Biochemist: The target is the regulatory protein GemA from Psychrobacter, possibly just one domain of it, and the site spans several helices and loops. The binder is a 70-residue minibinder.

Target: MTTNTTTVYKNKLKRTIKTGMHALQLDDATYRDMLANVSLRVSGSAKRSIKNMTLAELNAVIDEMRGKGFEARRGKYSGQKDNSVRNKDEQKLGGQSPMLGKIQALWITMHQQGFVKDGSDNALNAFARKLFNKQRKQDDKPLIINLRGADDRELWRLIETLKSWQQREEAKLRHQNLKDKK

Starting binder: SEELREELRDLQMKRVALKEELTEILRNGDGGDSSAQRREIAYTLEQYERTLEQMAVVKAAMEEARRAAQ

Modelled complex:
């Protein structure tokens, strides 16, 4: 009966943040000001302690410390600021669950990339029905008609599925363009 | 390399943690349209996307290292 992965990972991040405070030689006032500024930016609520921070806030604190020169771990590929992929999100996140907006943006982008033949909402909903309804039928659950009927786990699964699909197609296209063979 | 495998393992843990947290935020949204909640969701999604990209980079580096060892 372990705690969920979020709790375990949060505790790991909290230990890392304490190490970073010492490595950067931050005095208490500077440390707490940094925590407050970061948490205010992420969640709108200034927090002077890491005790009750969300995972997003804790990650942002570590990113802030990395920007000040702290090396939290020796993995050189993770956590880097590379503004090239800094979410050129299409802003269609307004008013709705970010998961739905992200799914719709991915679908449209993949259609523009030529990976998806039909970029309409109807085609997206048809894809979702194929992805989820076989399992739902086996579980004796109501079938979905559109994405509004999908639960949060299914919406996350769809995001992962589309991103994996997009990444595979992008890799194939780059490889074919370099060594193009017909 | 052992370092790349450890990095991938850490990234997978981060990915799962971000997925769980976002699911919980969405489940706990009280008619939840506050700009603060939306901001937190957007930050969490951004971190999730970056984690996926970092995992892809690490996997490519592991493939390259494996080929160089063969």
């Amino acid at each position: 009966m372990t705690t969920n992965t979020t709790t375990v990972y949060k505790n790991k991040l909290k230990r890392t943040i304490k190490t970073g405070m010492h490595a950067l030689q931050l005095d208490d006032a500077t440390y707490r000001d940094m925590l407050a500024n970061v948490s205010l930016r992420v969640s709108g609520s200034a927090k002077r302690s890491i005790k009750n921070m969300t995972l997003a806030e804790l990650n942002a604190v570590i990113d802030e410390m990395r920007g000040k020169g702290f090396e939290a771990r020796r993995g050189k590929y993770s956590g880097q600021k590379d503004n090239s992929v800094r979410n050129k999100d299409e802003q269609k996140l307004g008013g709705q669950s970010p998961m739905l907006g992200k799914i719709q943006a991915l679908w449209i982008t993949m259609h523009q990339q030529g990976f998806v033949k039909d970029g309409s909402d109807n085609a997206l909903n048809a894809f979702a029905r194929k992805l989820f309804n076989k399992q739902r039928k086996q579980d004796d659950k109501p079938l979905i008609i559109n994405l509004r009927g999908a639960d949060d786990r299914e919406l996350w699964r769809l995001i992962e599925t589309l991103k994996s699909w997009q990444q595979r197609e992008e890799a194939k296209l780059r490889h074919q363009n370099l060594k193009d063979k017909k | 390399s052992e370092e790349l495998r450890e990095e991938l393992r850490d990234l997978q843990m981060k990915r799962v943690a971000l997925k769980e947290e976002l699911t919980e935020i969405l489940r706990n949204g009280d008619g939840g349209d506050s700009s603060a909640q939306r901001r937190e969701i957007a930050y969490t999604l951004e971190q999730y996307e970056r984690t996926l990209e970092q995992m892809a980079v690490v996997k490519a580096a592991m493939e390259e290292a494996r080929r160089a060892a063969q």

How do they meet?

Structural biologist: The binder's first helix lies along target T5, T6 and Y9, its second passes target V42 and A56, and both reach target Y77 and W156. All structures and binding outcomes here are computed, not measured. Each trial makes swaps in the best binder so far, the template.

Biochemist: What comes of D to Y at position 10 with L to F at position 22?

Structural biologist: In the first helix, D10 forms a salt bridge with target K12, and L22 rests against target W156. The pair is predicted to be neutral, so the template stays. The variant cannot be placed reliably, which leaves the new rings' contacts unknown.

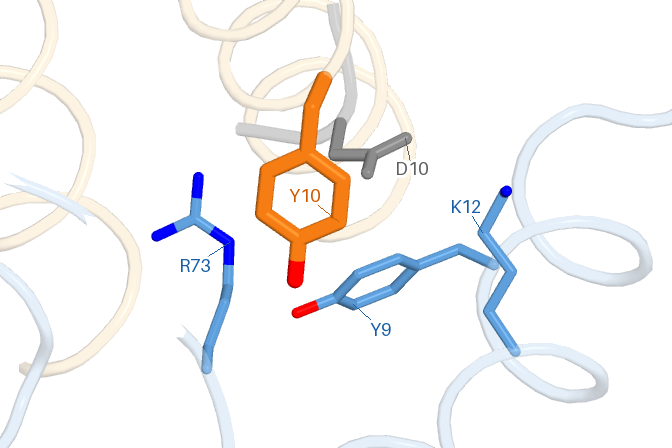
D to Y at position 10, with the old side chain gray, the new one orange, and target Y9, K12 and R73 blue. These views use one predicted model apiece and draw its polar contacts as dashes; some don't hold up in repeat predictions, and the text doesn't count them.

Biochemist: And L to I at position 52?

Structural biologist: L52, in the second helix, touches target K163. Predicted binding is about the same, and the swap is not kept. I52 meets target G101 instead, perhaps trading one modest contact for another.

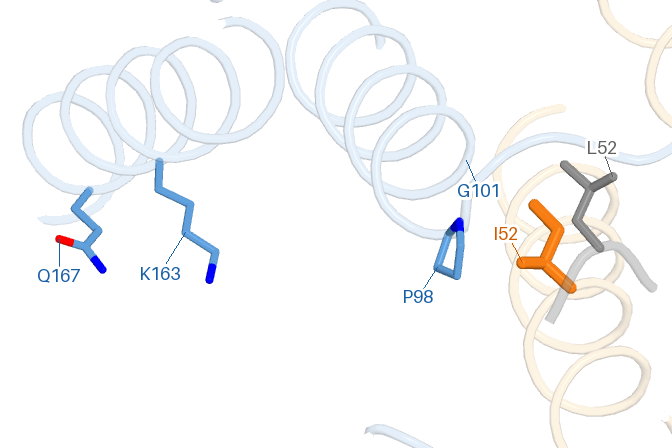
L to I at position 52, with target G101 and K163.

Biochemist: What about E to Y at position 7 with E to N at position 49?

Structural biologist: E7, in the first helix, hydrogen-bonds to target Y77 and S78, while E49, in the second, pairs with target K102. This variant is predicted to bind more tightly and becomes the template. Y7 lies against target K76, and N49 grazes target A105. The binder shifts, its K19 leaving target E160 for D121. That repositioning may explain the gain, but neither swap can be credited alone.

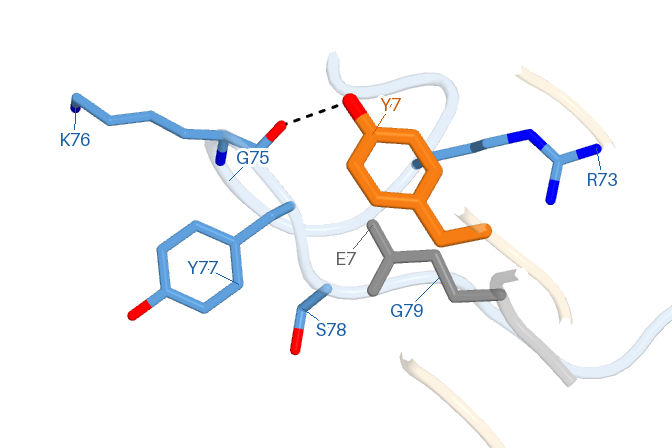
E to Y at position 7, with target K76, Y77 and S78.

Biochemist: How does R to H at position 50 fare?

Structural biologist: R50, in the second helix, makes a salt bridge with target D63. The swap is predicted to be neutral and is left behind. H50 finds no lasting partner, so that bridge seems dispensable.

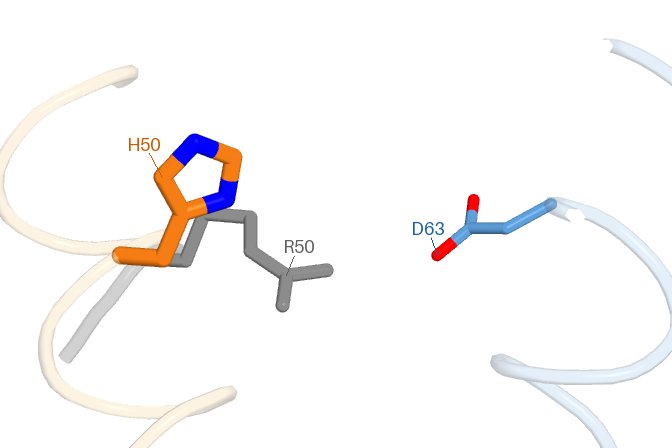
R to H at position 50, with target D63.

Biochemist: And E to Y at position 20 with R to Y at position 50?

Structural biologist: E20, in the first helix, hydrogen-bonds to the side chain and backbone of target T6, and R50 still pairs with target D63. The variant is predicted to bind far more weakly and is dropped. Its placement is uncertain. Since position 50 tolerates histidine, I suspect the loss of E20, though a bulky Y50 could also matter.

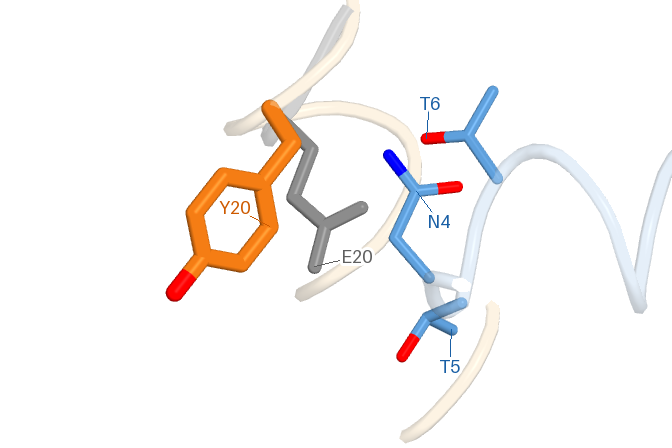
E to Y at position 20, overlaid on the earlier pose, with target T5 and T6.

Biochemist: What of T to E at position 23 with R to E at position 38?

Structural biologist: T23, in the first helix, brushes target D121, and the backbone of R38, in the second, hydrogen-bonds to target Q112. Together the swaps are predicted to be beneficial, and both enter the template. The binder moves again, with E23 bridging to target K137, E38 to target R129, and D10 now to target R74. Acidic side chains plausibly suit this basic surface, although their separate shares are unknown.

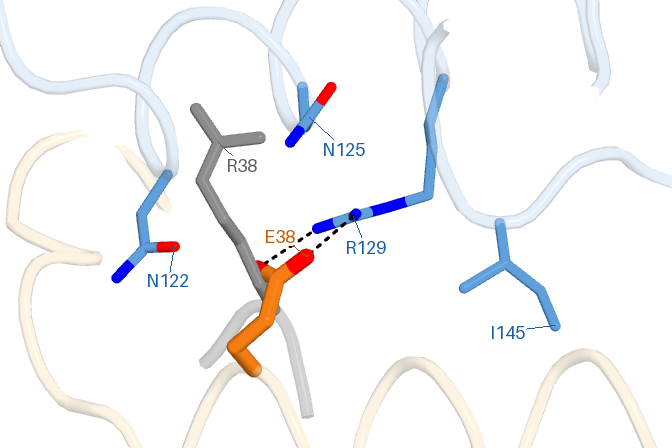
R to E at position 38, the old binder overlaid on the new pose, with target N122 and R129.

Biochemist: Then E to Q at position 20 with E to L at position 38?

Structural biologist: E20 now hydrogen-bonds to target T5 and T6, and E38 pairs with target R129. The prediction is strongly deleterious, so both glutamates stay. No dependable pose emerges. Each swap removes a negative charge, and either loss could be responsible.

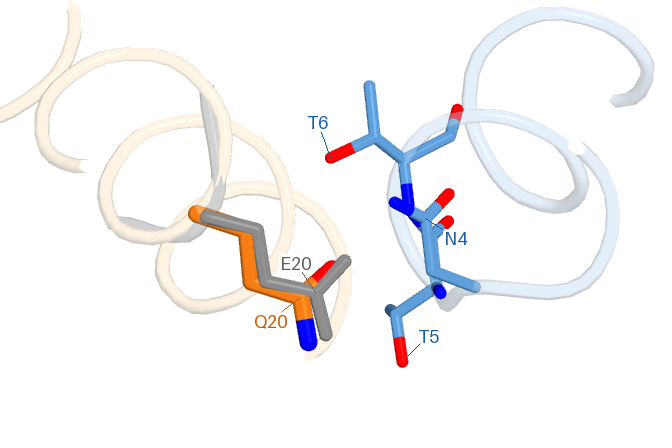
E to Q at position 20, overlaid on the earlier pose, with target T5 and T6.

Biochemist: And E to I at position 21 with E to D at position 38?

Structural biologist: E21, in the first helix, touches target L55, while E38 has its bridge to target R129. This binder is predicted to bind much more weakly and is set aside. Aspartate keeps the charge but may lack the reach. With no trustworthy pose and position 21 also changed, that is only a guess.

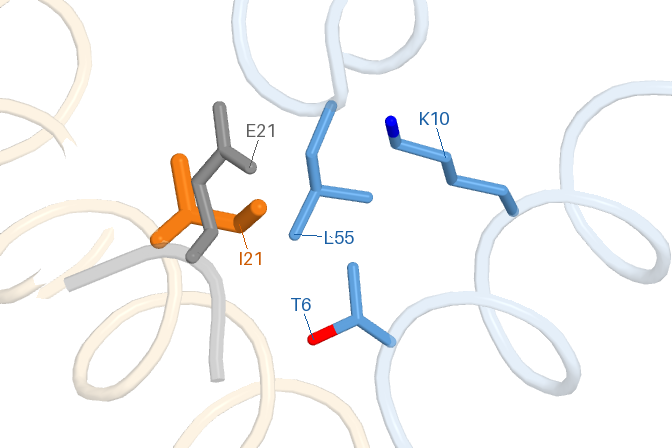
E to I at position 21, with target T6, K10 and L55.

Biochemist: What does Q to L at position 54 do?

Structural biologist: Q54, in the second helix, sits against target S78. Leucine is predicted to be strongly deleterious, and the template stands. L54 meets target Q80 as the binder shifts, separating E20 from its hydrogen bond to target T5 and L45 from target L143. A polar side chain may suit the loop around target S78 better.

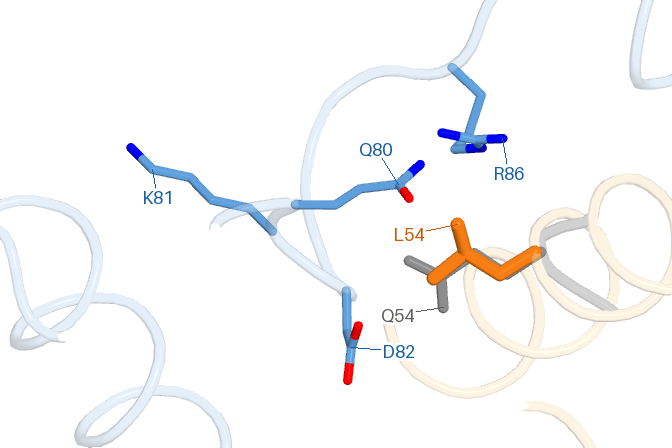
Q to L at position 54, the old binder overlaid on the new pose, with target Q80 and K81.

Biochemist: And L to I at position 45?

Structural biologist: L45, in the second helix, contacts target R129, L143 and I145. With isoleucine the binder is predicted to bind more tightly, making it the new template. I45 nestles against target L143, I144 and I145. Branching closer to the backbone probably fits this hydrophobic stretch better.

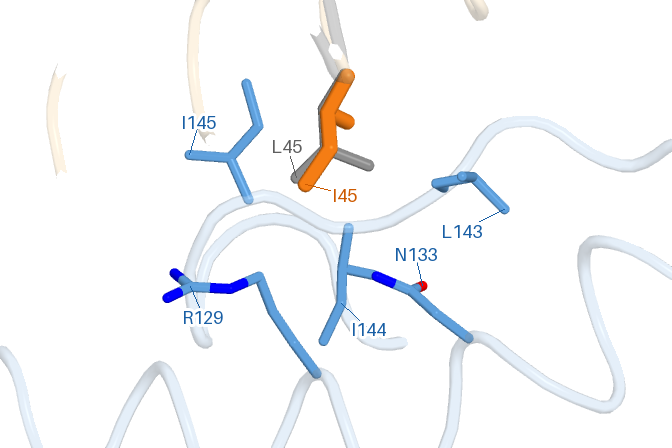
L to I at position 45, with target L143, I144 and I145.

Biochemist: How about E to R at position 3?

Structural biologist: E3, early in the first helix, lies against target R73. The variant is predicted to bind far more weakly, so E3 stays. R3 puts a positive charge beside that target arginine, and repulsion is the likely cause.

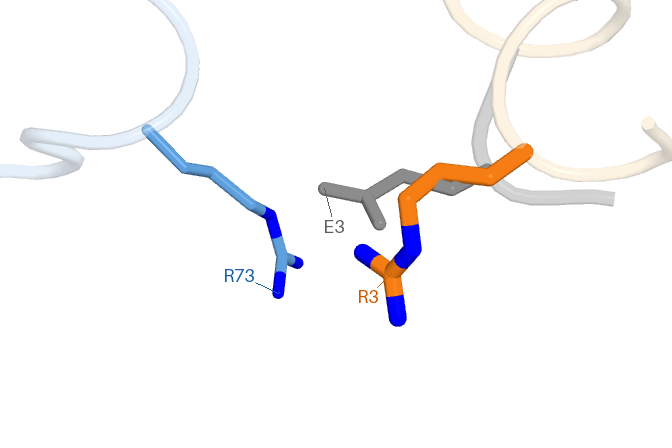
E to R at position 3, with target R73.

Biochemist: What follows from E to A at position 20 with I to E at position 45?

Structural biologist: E20 hydrogen-bonds to target T5 and T6, and I45 covers target L143 through I145. The pair is predicted to be highly deleterious and is discarded. In a shifted pose, A20 only skims target T6, and E45 retains just target I145. Lost hydrogen bonds and a charge on a hydrophobic patch could both contribute.

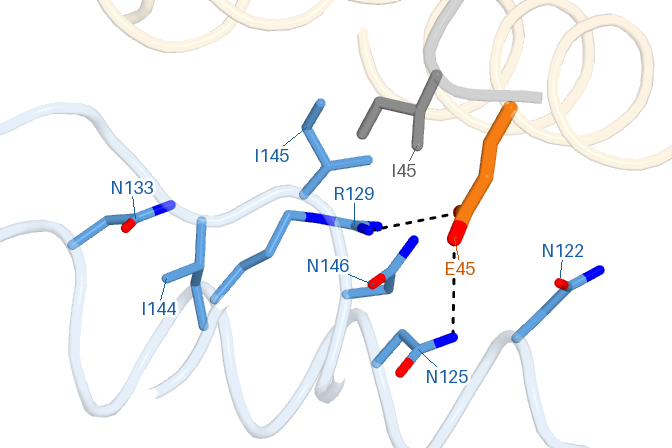
I to E at position 45, with target R129, I144 and I145.

Biochemist: And D to W at position 10?

Structural biologist: D10 bridges target K12 and R74. Tryptophan is predicted to make binding much weaker and is not adopted. Its contacts cannot be assigned with confidence. Tyrosine is tolerated in the first trial, but that is alongside another swap and before target R74 joins in, so the acid may matter more in the present pose.

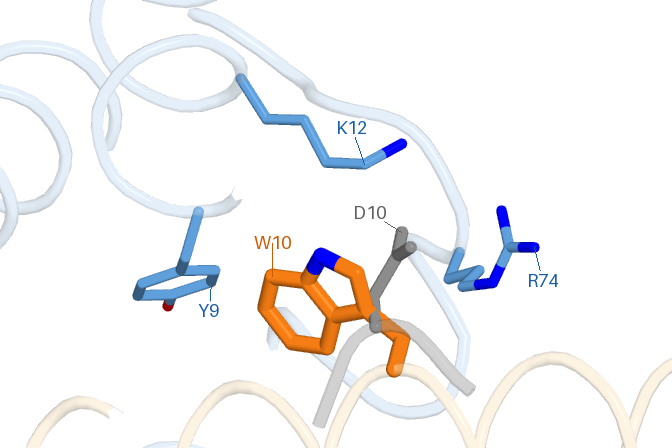
D to W at position 10, with target Y9, K12 and R74.

Biochemist: What about L to A at position 22 with N to D at position 49?

Structural biologist: L22 scarcely reaches target K137 and L143, while N49 now touches target P142 and hydrogen-bonds to the backbone of target L143. The result is predicted to bind far more weakly, and neither swap is kept. The binder moves, with A22 on target I145, D49 grazing target N146, and E38 parted from target R129. Aspartate lacks asparagine's hydrogen-bond donor, which might matter, though the alanine cannot be excluded.

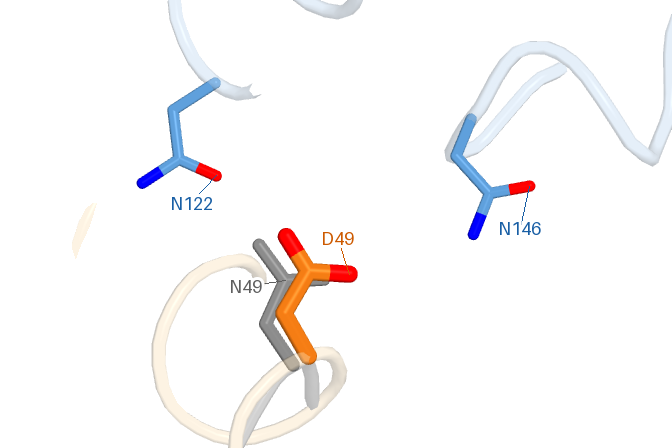
N to D at position 49, the old binder overlaid on the new pose, with target N122 and N146.

Biochemist: And L to F at position 52 with A to I at position 61?

Structural biologist: Along the second helix, L52 meets target K141 and P142, and A61 meets target Y77. Enlarging both is predicted to be strongly deleterious, leaving the template unchanged. Both keep their partners and F52 adds target D140, so local contacts don't explain it. Elsewhere, binder E20 and E40 lose hydrogen bonds to target T5 and T54, respectively.

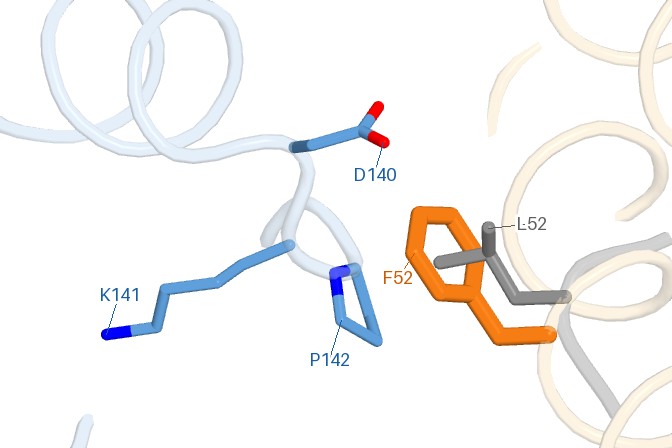
L to F at position 52, with target D140, K141 and P142.

Biochemist: How do E to V at position 3 and I to G at position 45 fare together?

Structural biologist: E3 touches target R73, and I45 lies on target L143 through I145. This variant is predicted to bind much more weakly and is dropped. The pose changes, and neither new residue holds a steady contact. Glycine offers no side chain and may loosen the helix, but the valine could share the blame.

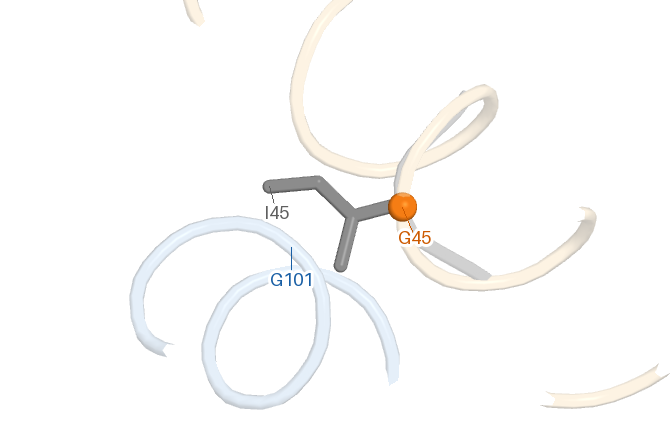
I to G at position 45, the old binder overlaid on the new pose, with target G101.

Biochemist: What of R to F at position 39 with V to L at position 58?

Structural biologist: In the second helix, R39 hydrogen-bonds to the backbone of target R41, and V58 rests on target Y77. The swaps are predicted to be very deleterious, so the template holds. F39 only brushes target R41 and V42, L58 has no stable partner, and the shifted binder loses hydrogen bonds to target T5 and T6. Either swap might unseat it.

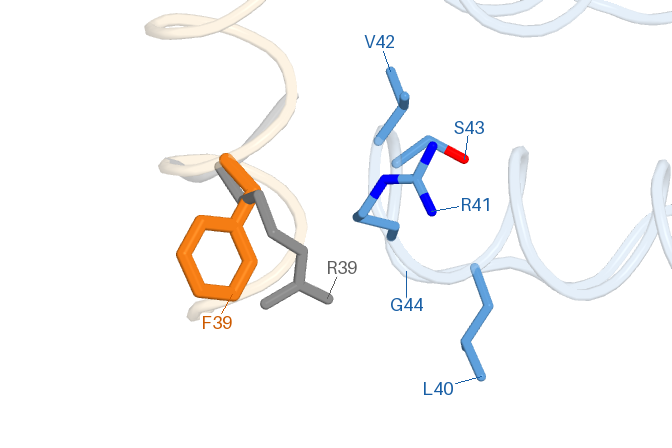
R to F at position 39, with target R41 and V42.

Biochemist: And I to V at position 45?

Structural biologist: I45 spans target L143, I144 and I145. Valine is predicted to be neutral, and isoleucine stays. V45 keeps target L143 and I145, suggesting that a hydrophobic side chain branched near the backbone matters more than reaching target I144.

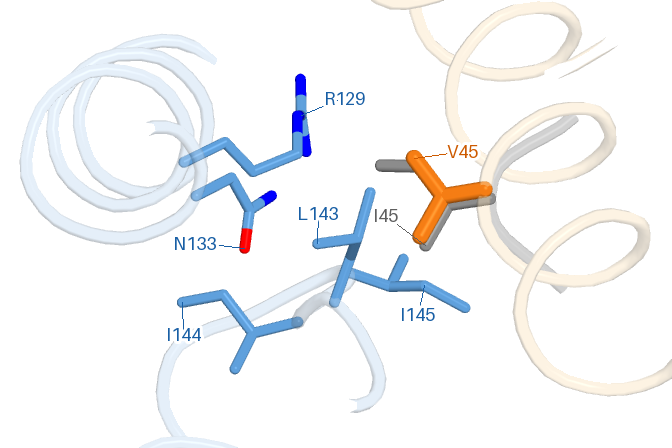
I to V at position 45, with target L143, I144 and I145.

Biochemist: Which design is best overall?

Structural biologist: The one carrying E to Y at position 7, T to E at position 23, R to E at position 38, L to I at position 45 and E to N at position 49. It is predicted to bind far more tightly than the start, with a confidently modelled interface.

Final binder: SEELREYLRDLQMKRVALKEELEEILRNGDGGDSSAQEREIAYTIEQYNRTLEQMAVVKAAMEEARRAAQ

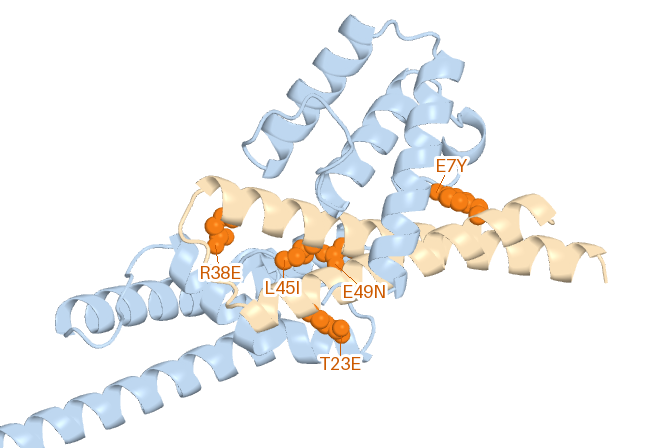
The whole final complex, with the target pale blue, the binder pale orange, and side chains that differ from the start as orange spheres.

Biochemist: So what does this target want from a binder?

Structural biologist: The predictions favor acids facing its basic residues: binder E3 by target R73, D10 by target K12 and R74, and E38 by target R129. They also favor isoleucine or valine at binder position 45, against target L143 and I145.

Polar side chains appear preferred elsewhere, with binder E20 at target T5 and T6, N49 at the backbone of target L143, and Q54 at target S78. Binder Y7, V58 and A61 gather around target Y77. The evidence for positions 3, 10, 45 and 54 includes single swaps, whereas the others here change only in pairs. The bridge from binder E23 to target K137 is absent from the final model, so its role is uncertain.

The predictions argue against a positive charge at binder position 3, tryptophan at 10 and leucine at 54. More tentatively, they discourage replacing E20, E38, R39 or N49, putting a charge or glycine at 45, and adding bulk at 52, 58 or 61.